User: The target is an Smr domain-containing protein from Mycena, possibly a single domain of it.

Target sequence: MCTSAHEAHNLRKKDGEIDVHGLFVPEAIKKVTTALQTAILDGRKDLRVIVGKGLHSKDNRPRLRPEIMKEMERQNIPCHIHASNAGVLILTVPS

Starting nanobody, numbered sequentially rather than by an antibody scheme: EVQLVESGGGVVQPGGSLRLSCVASRITVSRTPMAWYRQTPGNQRDWLATIFVRGITNYADSVKGRFTVSRDNAKNTVYLQMNSLRPEDTALYYCRDFYGKYWGQGTLVTVSS

The two are predicted to dock like this:
Amino acid sequence: MCTSAHEAHNLRKKDGEIDVHGLFVPEAIKKVTTALQTAILDGRKDLRVIVGKGLHSKDNRPRLRPEIMKEMERQNIPCHIHASNAGVLILTVPS
Amino acid sequence: EVQLVESGGGVVQPGGSLRLSCVASRITVSRTPMAWYRQTPGNQRDWLATIFVRGITNYADSVKGRFTVSRDNAKNTVYLQMNSLRPEDTALYYCRDFYGKYWGQGTLVTVSS
Repeated sequence: MCTSAHEAHNLRKKDGEIDVHGLFVPEAIKKVTTALQTAILDGRKDLRVIVGKGLHSKDNRPRLRPEIMKEMERQNIPCHIHASNAGVLILTVPS
Repeated sequence: EVQLVESGGGVVQPGGSLRLSCVASRITVSRTPMAWYRQTPGNQRDWLATIFVRGITNYADSVKGRFTVSRDNAKNTVYLQMNSLRPEDTALYYCRDFYGKYWGQGTLVTVSS
């Protein structure tokens, strides 16, 4: 798995944000669950997950965002698309 | 309505072990993240551990290496194996659907000489 694009987009890690674009779904889930642990301990209400918008037009395959959202639903992890940035998911942090 | 029944608490000496059980109804423990919390009088509940649907587990630093969360899907039950218990682990222990609103009665663990 190549991580170079992943590293370039981690500028906001300390603001309750992680970047999983370019990862396969199982690896993205591992990152999400680890980040949820940190978010709970930091007392955050939500976690921002960068999944990318799929801005290039090669849509004969499902885009990564829908696949990650489908997996979050299967995992019963509440998430929704950020209101103003379709490349970002907002995950609920339990209290 | 969701019901969660914790059991397995008791009195143990420091260094001892206990296994707590959480039998769930009206939720399927294999289809939602499940978590353990504990509470001392006058304080809010502290998160301890979560087991996610695909089996990934997370732990608070205070219990990592000593506590293990697991589940038995056939019994719709979540477990907390507690080893190397310390007096500060004395608390009322609860399980919960990680994102849910329902709490059980809890099970009391007392660690005392």

Model: Every structure and binding effect here is a computer prediction, not a measurement.

User: What does I56L/Y99F do, in the binder's CDR2 and CDR3?

Model: Predicted binding is much weaker. Y99 lies against target I77, P78, T92 and P94 and hydrogen-bonds to the T92 backbone. F99, lacking the hydroxyl, loses that bond as the binder repositions. L56 gives up target T33 and only grazes I29. This mutant alone cannot separate the two substitutions.

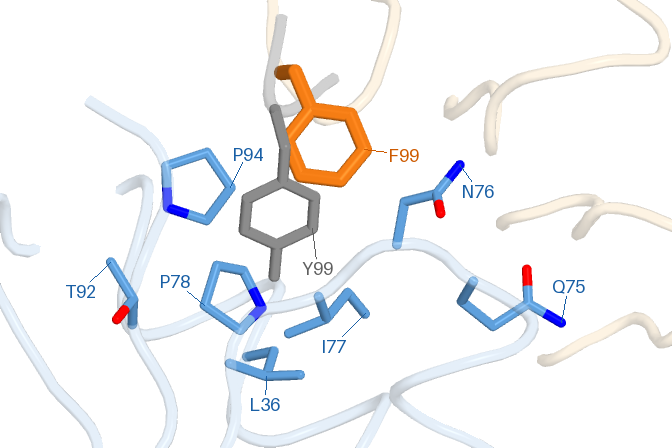
Y99F near target I77, P78, T92 and P94, with the old side chain gray, the new one orange and target residues blue. Dashes in these pictures mark polar contacts in a single prediction; the text counts only contacts that most of the models share.

User: What about F52Q, in CDR2?

Model: It ranks far lower. F52 covers a largely nonpolar patch formed by target T33, L36 and I77, and with glutamine the model finds no reliable placement for the binder. A polar amide is probably a poor substitute for the ring there.

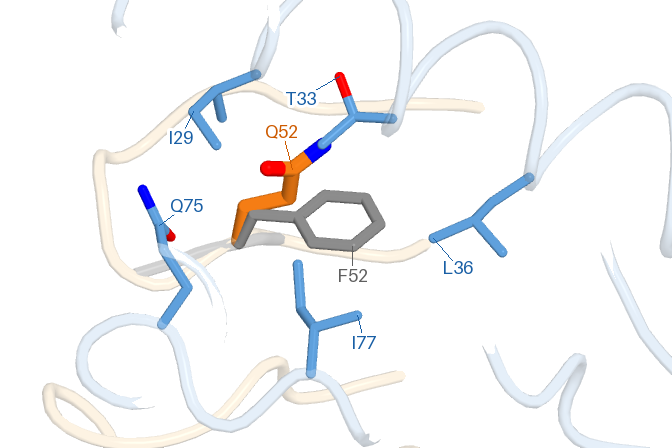
F52Q overlaid on the incumbent's pose, near target T33, L36 and I77.

User: And Y99N, in CDR3?

Model: The modelled interaction gets much weaker. The binder moves, and N99 bonds to the backbone of target Q75, abandoning all of tyrosine's contacts. Asparagine seems too short to both cover the target's prolines and reach T92.

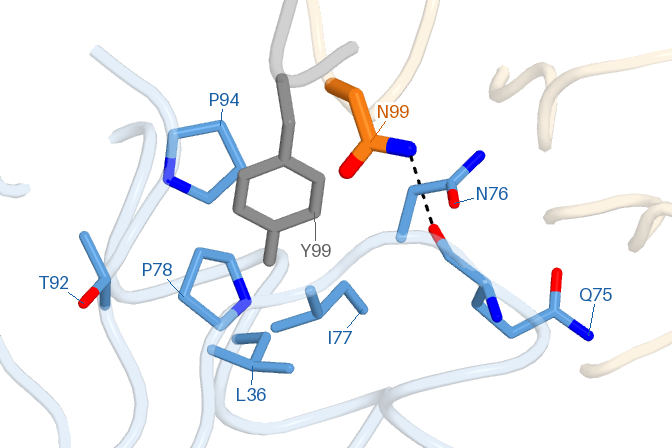
Y99N near target Q75, P78, T92 and P94.

User: How does P33Y/N58Y, in CDR1 and CDR2, fare?

Model: By the model, it is far less likely to bind. Binder P33 rests against target N76, while N58 touches target Q37 and bonds to the T33 backbone. The mutant has no dependable docking position. Either new ring could crowd the interface.

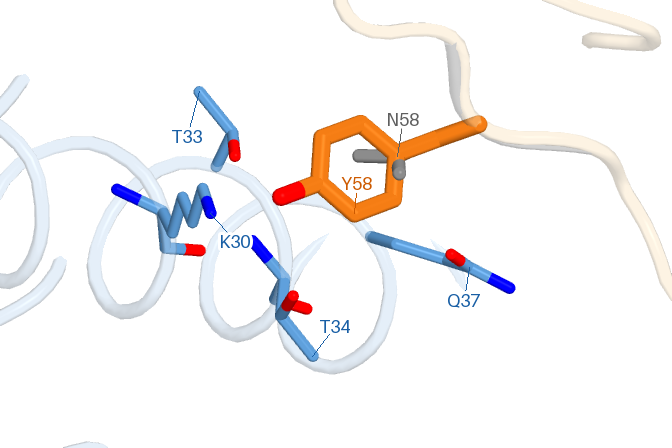
N58Y overlaid on the incumbent's pose, near target T33, T34 and Q37.

User: What happens with I56L alone?

Model: Predicted binding is improved, and this mutant becomes the incumbent. L56 keeps isoleucine's contact with target T33 and adds K30. Leucine branches farther from the backbone, which may fit this helix surface better. The result also points to Y99F as the harmful part of the earlier pair.

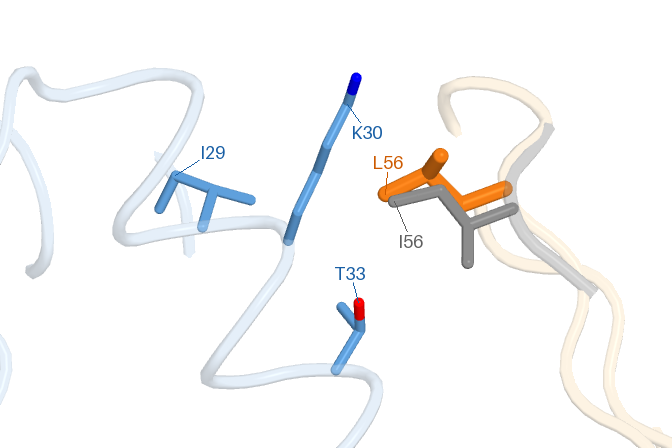
I56L near target I29, K30 and T33.

User: What about F98D/Y99I, both in CDR3?

Model: Predicted binding is greatly reduced, with no trustworthy pose. F98 normally lies against target I40 and P94, a nonpolar surface that should suit aspartate badly. I99 also lacks the hydroxyl that bonds to target T92, so either substitution could be responsible.

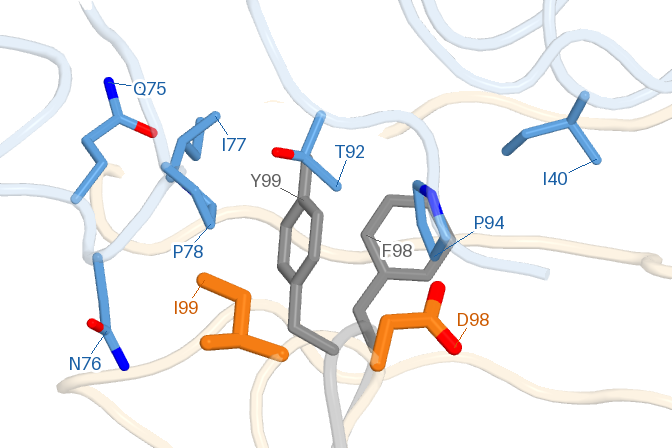
F98D/Y99I overlaid on the incumbent's pose, near target I40, P78, T92 and P94.

User: And T32H/F52L, in CDR1 and CDR2?

Model: This pair ranks much lower. Binder T32 hydrogen-bonds to target N76, whereas H32 makes no lasting contact. L52 keeps target T33 and meets Q75 but loses L36 and I77, and the binder settles differently. Losing the ring's coverage may matter, though neither substitution is isolated.

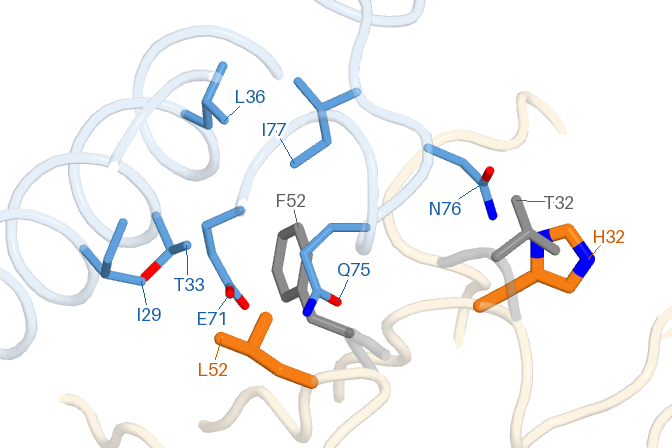
T32H/F52L near target T33, L36, Q75, N76 and I77.

User: What does P33S do in CDR1?

Model: It makes predicted binding much weaker. Binder P33 sits against target N76, and with serine the model cannot settle on a complex. Proline may supply both a compact contact and the rigidity that shapes the loop.

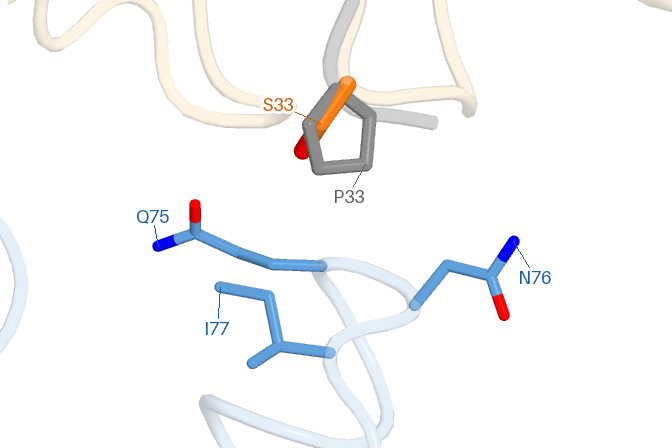
P33S overlaid on the incumbent's pose, near target Q75, N76 and I77.

User: How about R54M/Y59G, both in CDR2?

Model: The mutant is much less likely to bind, by the model, and its placement is uncertain. M54 cannot keep arginine's salt bridge to target E71. Y59 bonds to target Q37 through its backbone, which glycine retains but may loosen. The cause remains unresolved.

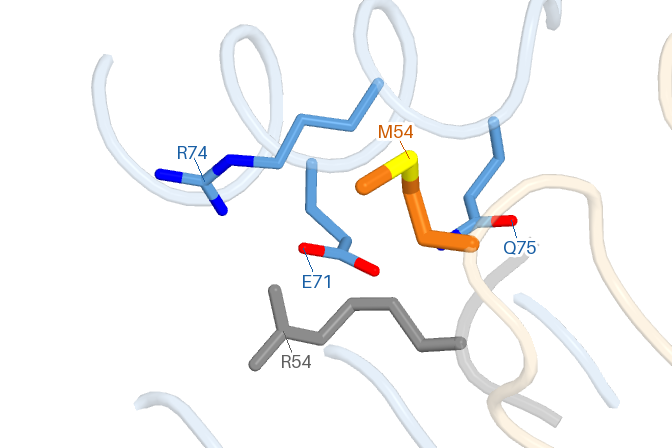
R54M near target E71, R74 and Q75.

User: And R31M, in CDR1?

Model: The modelled interaction weakens sharply. In the incumbent, R31 only brushes target Q75 and N76, and M31 has no persistent partner. The binder reorients, and its T32 and P33 lose target N76. The faint contacts of R31 itself do not explain so large an effect.

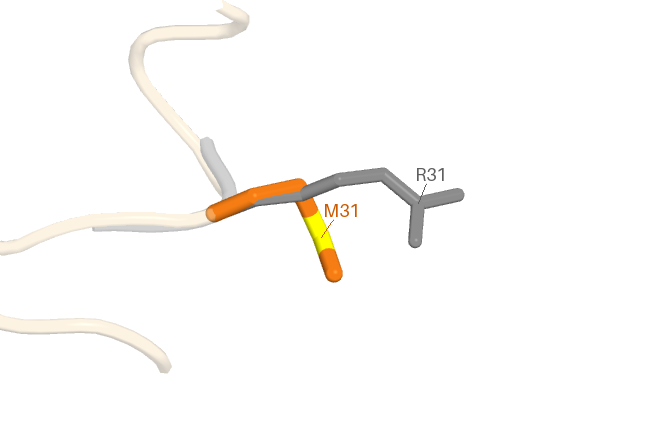
R31M with the incumbent overlaid on the new pose, and no target residue close enough to draw.

User: What comes of F98R/Y99F, in CDR3?

Model: It ranks far below the incumbent, with no convincing bound arrangement. Arginine brings a charge to the position facing target I40 and P94, and F99 again removes the hydroxyl that bonds to T92. Both are plausible liabilities.

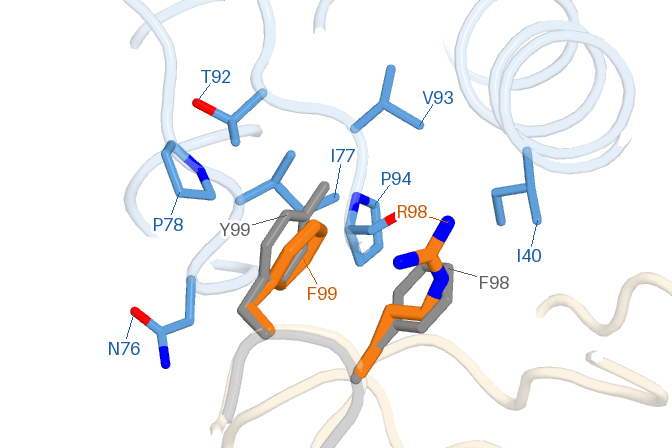
F98R/Y99F overlaid on the incumbent's pose, near target I40, P78, T92 and P94.

User: What about R54Y, in CDR2?

Model: Predicted binding is much reduced. R54 pairs with target E71 and touches Q75, though it lies near the like-charged R74. Y54 contacts only R74, and the binder's CDR1 loses target N76 as the complex rearranges. The bulky ring may be hard to accommodate once the salt bridge is gone.

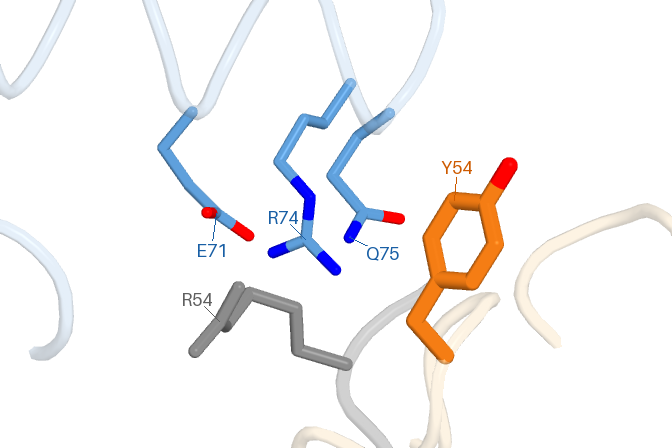
R54Y near target E71, R74 and Q75.

User: How does F98L do, in CDR3?

Model: Predicted binding is far weaker, and no pose is reliable. Leucine is still hydrophobic, so the surface formed by target I40 and P94 appears to need phenylalanine's reach or flat face as well.

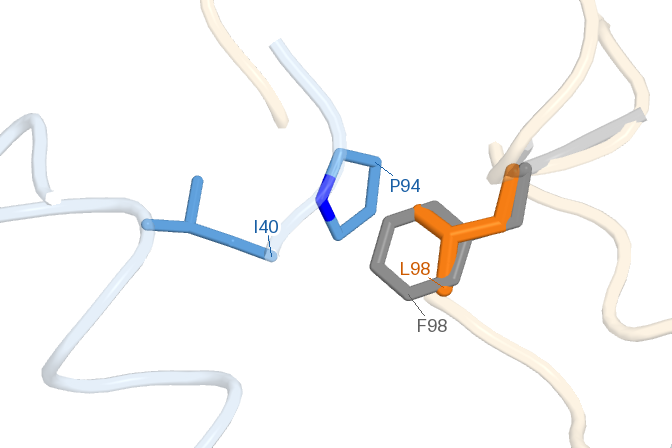
F98L overlaid on the incumbent's pose, near target I40 and P94.

User: And N58L, in CDR2?

Model: The modelled interaction gets stronger, so N58L joins I56L in the incumbent. L58 gives up the bond to the target T33 backbone, keeps Q37 and gains L36. That nonpolar contact apparently outweighs the lost bond. Elsewhere, binder R31 replaces T32 in bonding to target N76, and binder F52 trades target T33 for Q75.

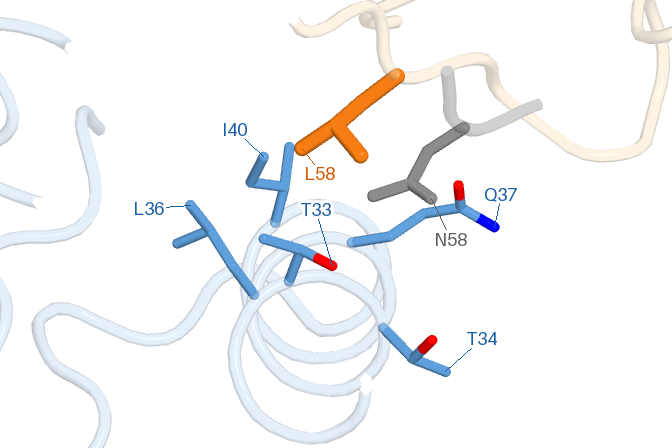
N58L near target T33, L36, Q37 and I40.

User: What does T32A/R54A do, in CDR1 and CDR2?

Model: It is more likely to bind, by the model, and both substitutions are carried forward. Binder residue 32 only skims target N76, before and after. R54 already lacks its salt bridge to target E71 in the incumbent. A54 keeps the contacts with target R74 and Q75, including a backbone hydrogen bond to Q75, and binder L56 gains a similar bond. Removing charge beside target R74 without adding bulk may help, but neither substitution can be credited alone.

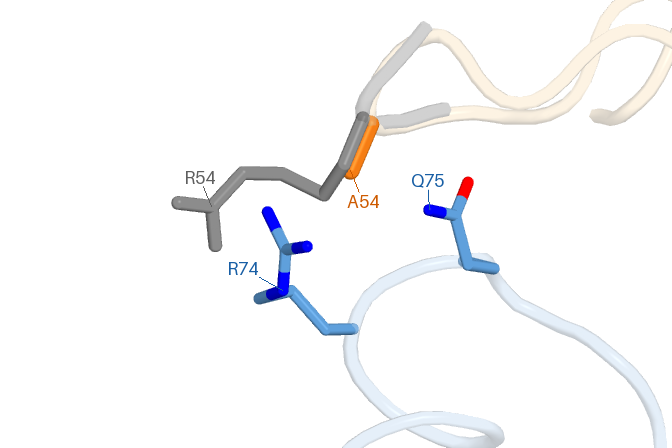
R54A near target R74 and Q75.

User: What about L58W, in CDR2?

Model: The mutant ranks much lower. Leucine fits against target L36 and Q37, while tryptophan leaves the model unsure where the binder sits. Its double ring is probably too large for this spot.

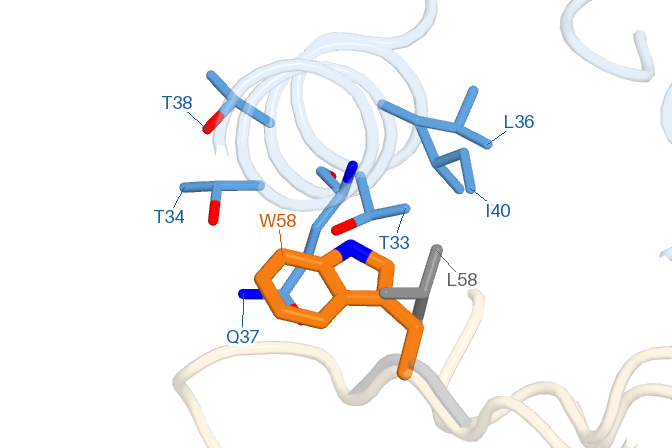
L58W overlaid on the incumbent's pose, near target T33, L36, Q37 and I40.

User: And L58Y?

Model: Predicted binding is again far weaker. Y58 hydrogen-bonds to target T33 and T34 and keeps Q37, but loses L36. Binder F52 also loses target Q75, as do the backbone bonds from V53 and L56. The new bonds seem not to repay this disruption of CDR2.

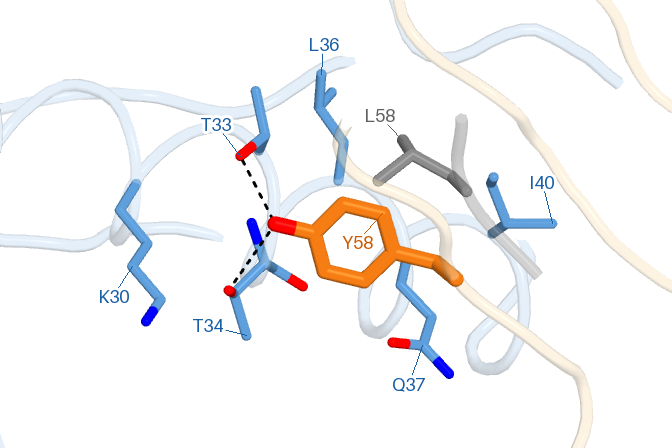
L58Y near target T33, T34, L36 and Q37.

User: What does Y59D do, in CDR2?

Model: Predicted binding is essentially unchanged, and the incumbent keeps Y59. Both residues bond to target Q37 through their backbone, which probably explains why such different side chains are tolerated.

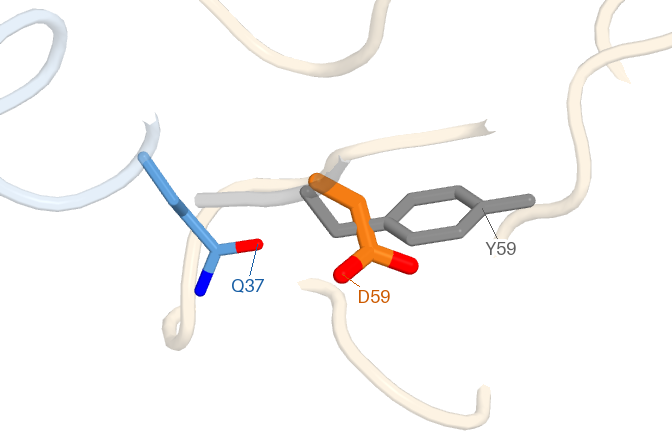
Y59D near target Q37.

User: How about L58M?

Model: It ranks about level with the incumbent, so L58 stays. M58 preserves the contacts with target L36 and Q37 and adds T33. A flexible nonpolar chain appears to serve as well as leucine.

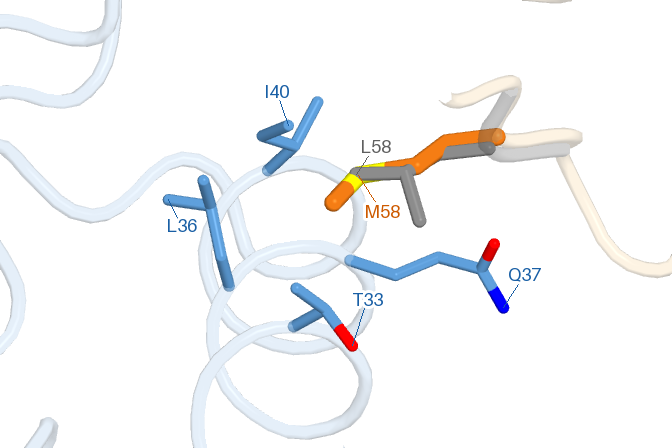
L58M near target T33, L36, Q37 and I40.

User: Which design is best overall, and what does this target want from a binder?

Model: The best carries T32A/R54A/I56L/N58L. Its predicted binding is far stronger than the starting nanobody's, and its interface is modelled with confidence.

Final sequence: EVQLVESGGGVVQPGGSLRLSCVASRITVSRAPMAWYRQTPGNQRDWLATIFVAGLTLYADSVKGRFTVSRDNAKNTVYLQMNSLRPEDTALYYCRDFYGKYWGQGTLVTVSS

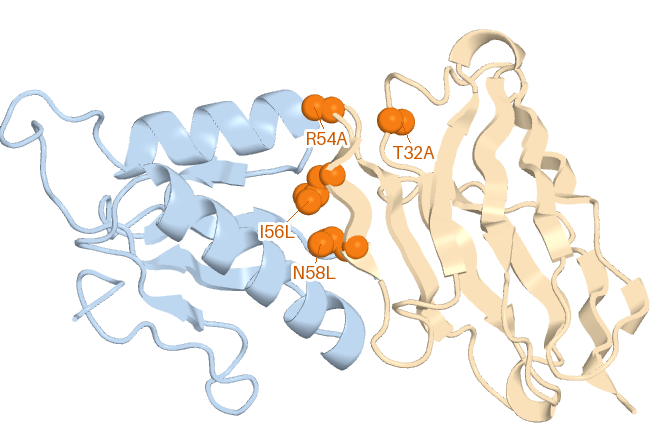
The final complex, with the target pale blue, the binder pale orange and side chains that differ from the start as orange spheres.

The predictions favor keeping the binder's aromatic contacts: F98 against target I40 and P94, Y99 against P78 and P94 with its hydroxyl available to the T92 backbone, and F52 against Q75 and I77. Framework W47 covers target Q37, I40 and L41, though no mutant tests it.

Along the target helix bearing T33, L36 and Q37, they favor medium-sized nonpolar side chains: leucine at binder position 56, and leucine or methionine at 58. Near target R74 and Q75, they favor a small, neutral residue at 54, seen only together with A32, while the CDR2 backbone bonds to Q75. Binder R31 and P33 are best retained beside target N76, whereas position 59 bonds through its backbone and tolerates aspartate.

The predictions argue against large rings at binder positions 54 and 58, against replacing the rings at 52, 98 and 99 with smaller or polar side chains, and against removing the hydroxyl of Y99.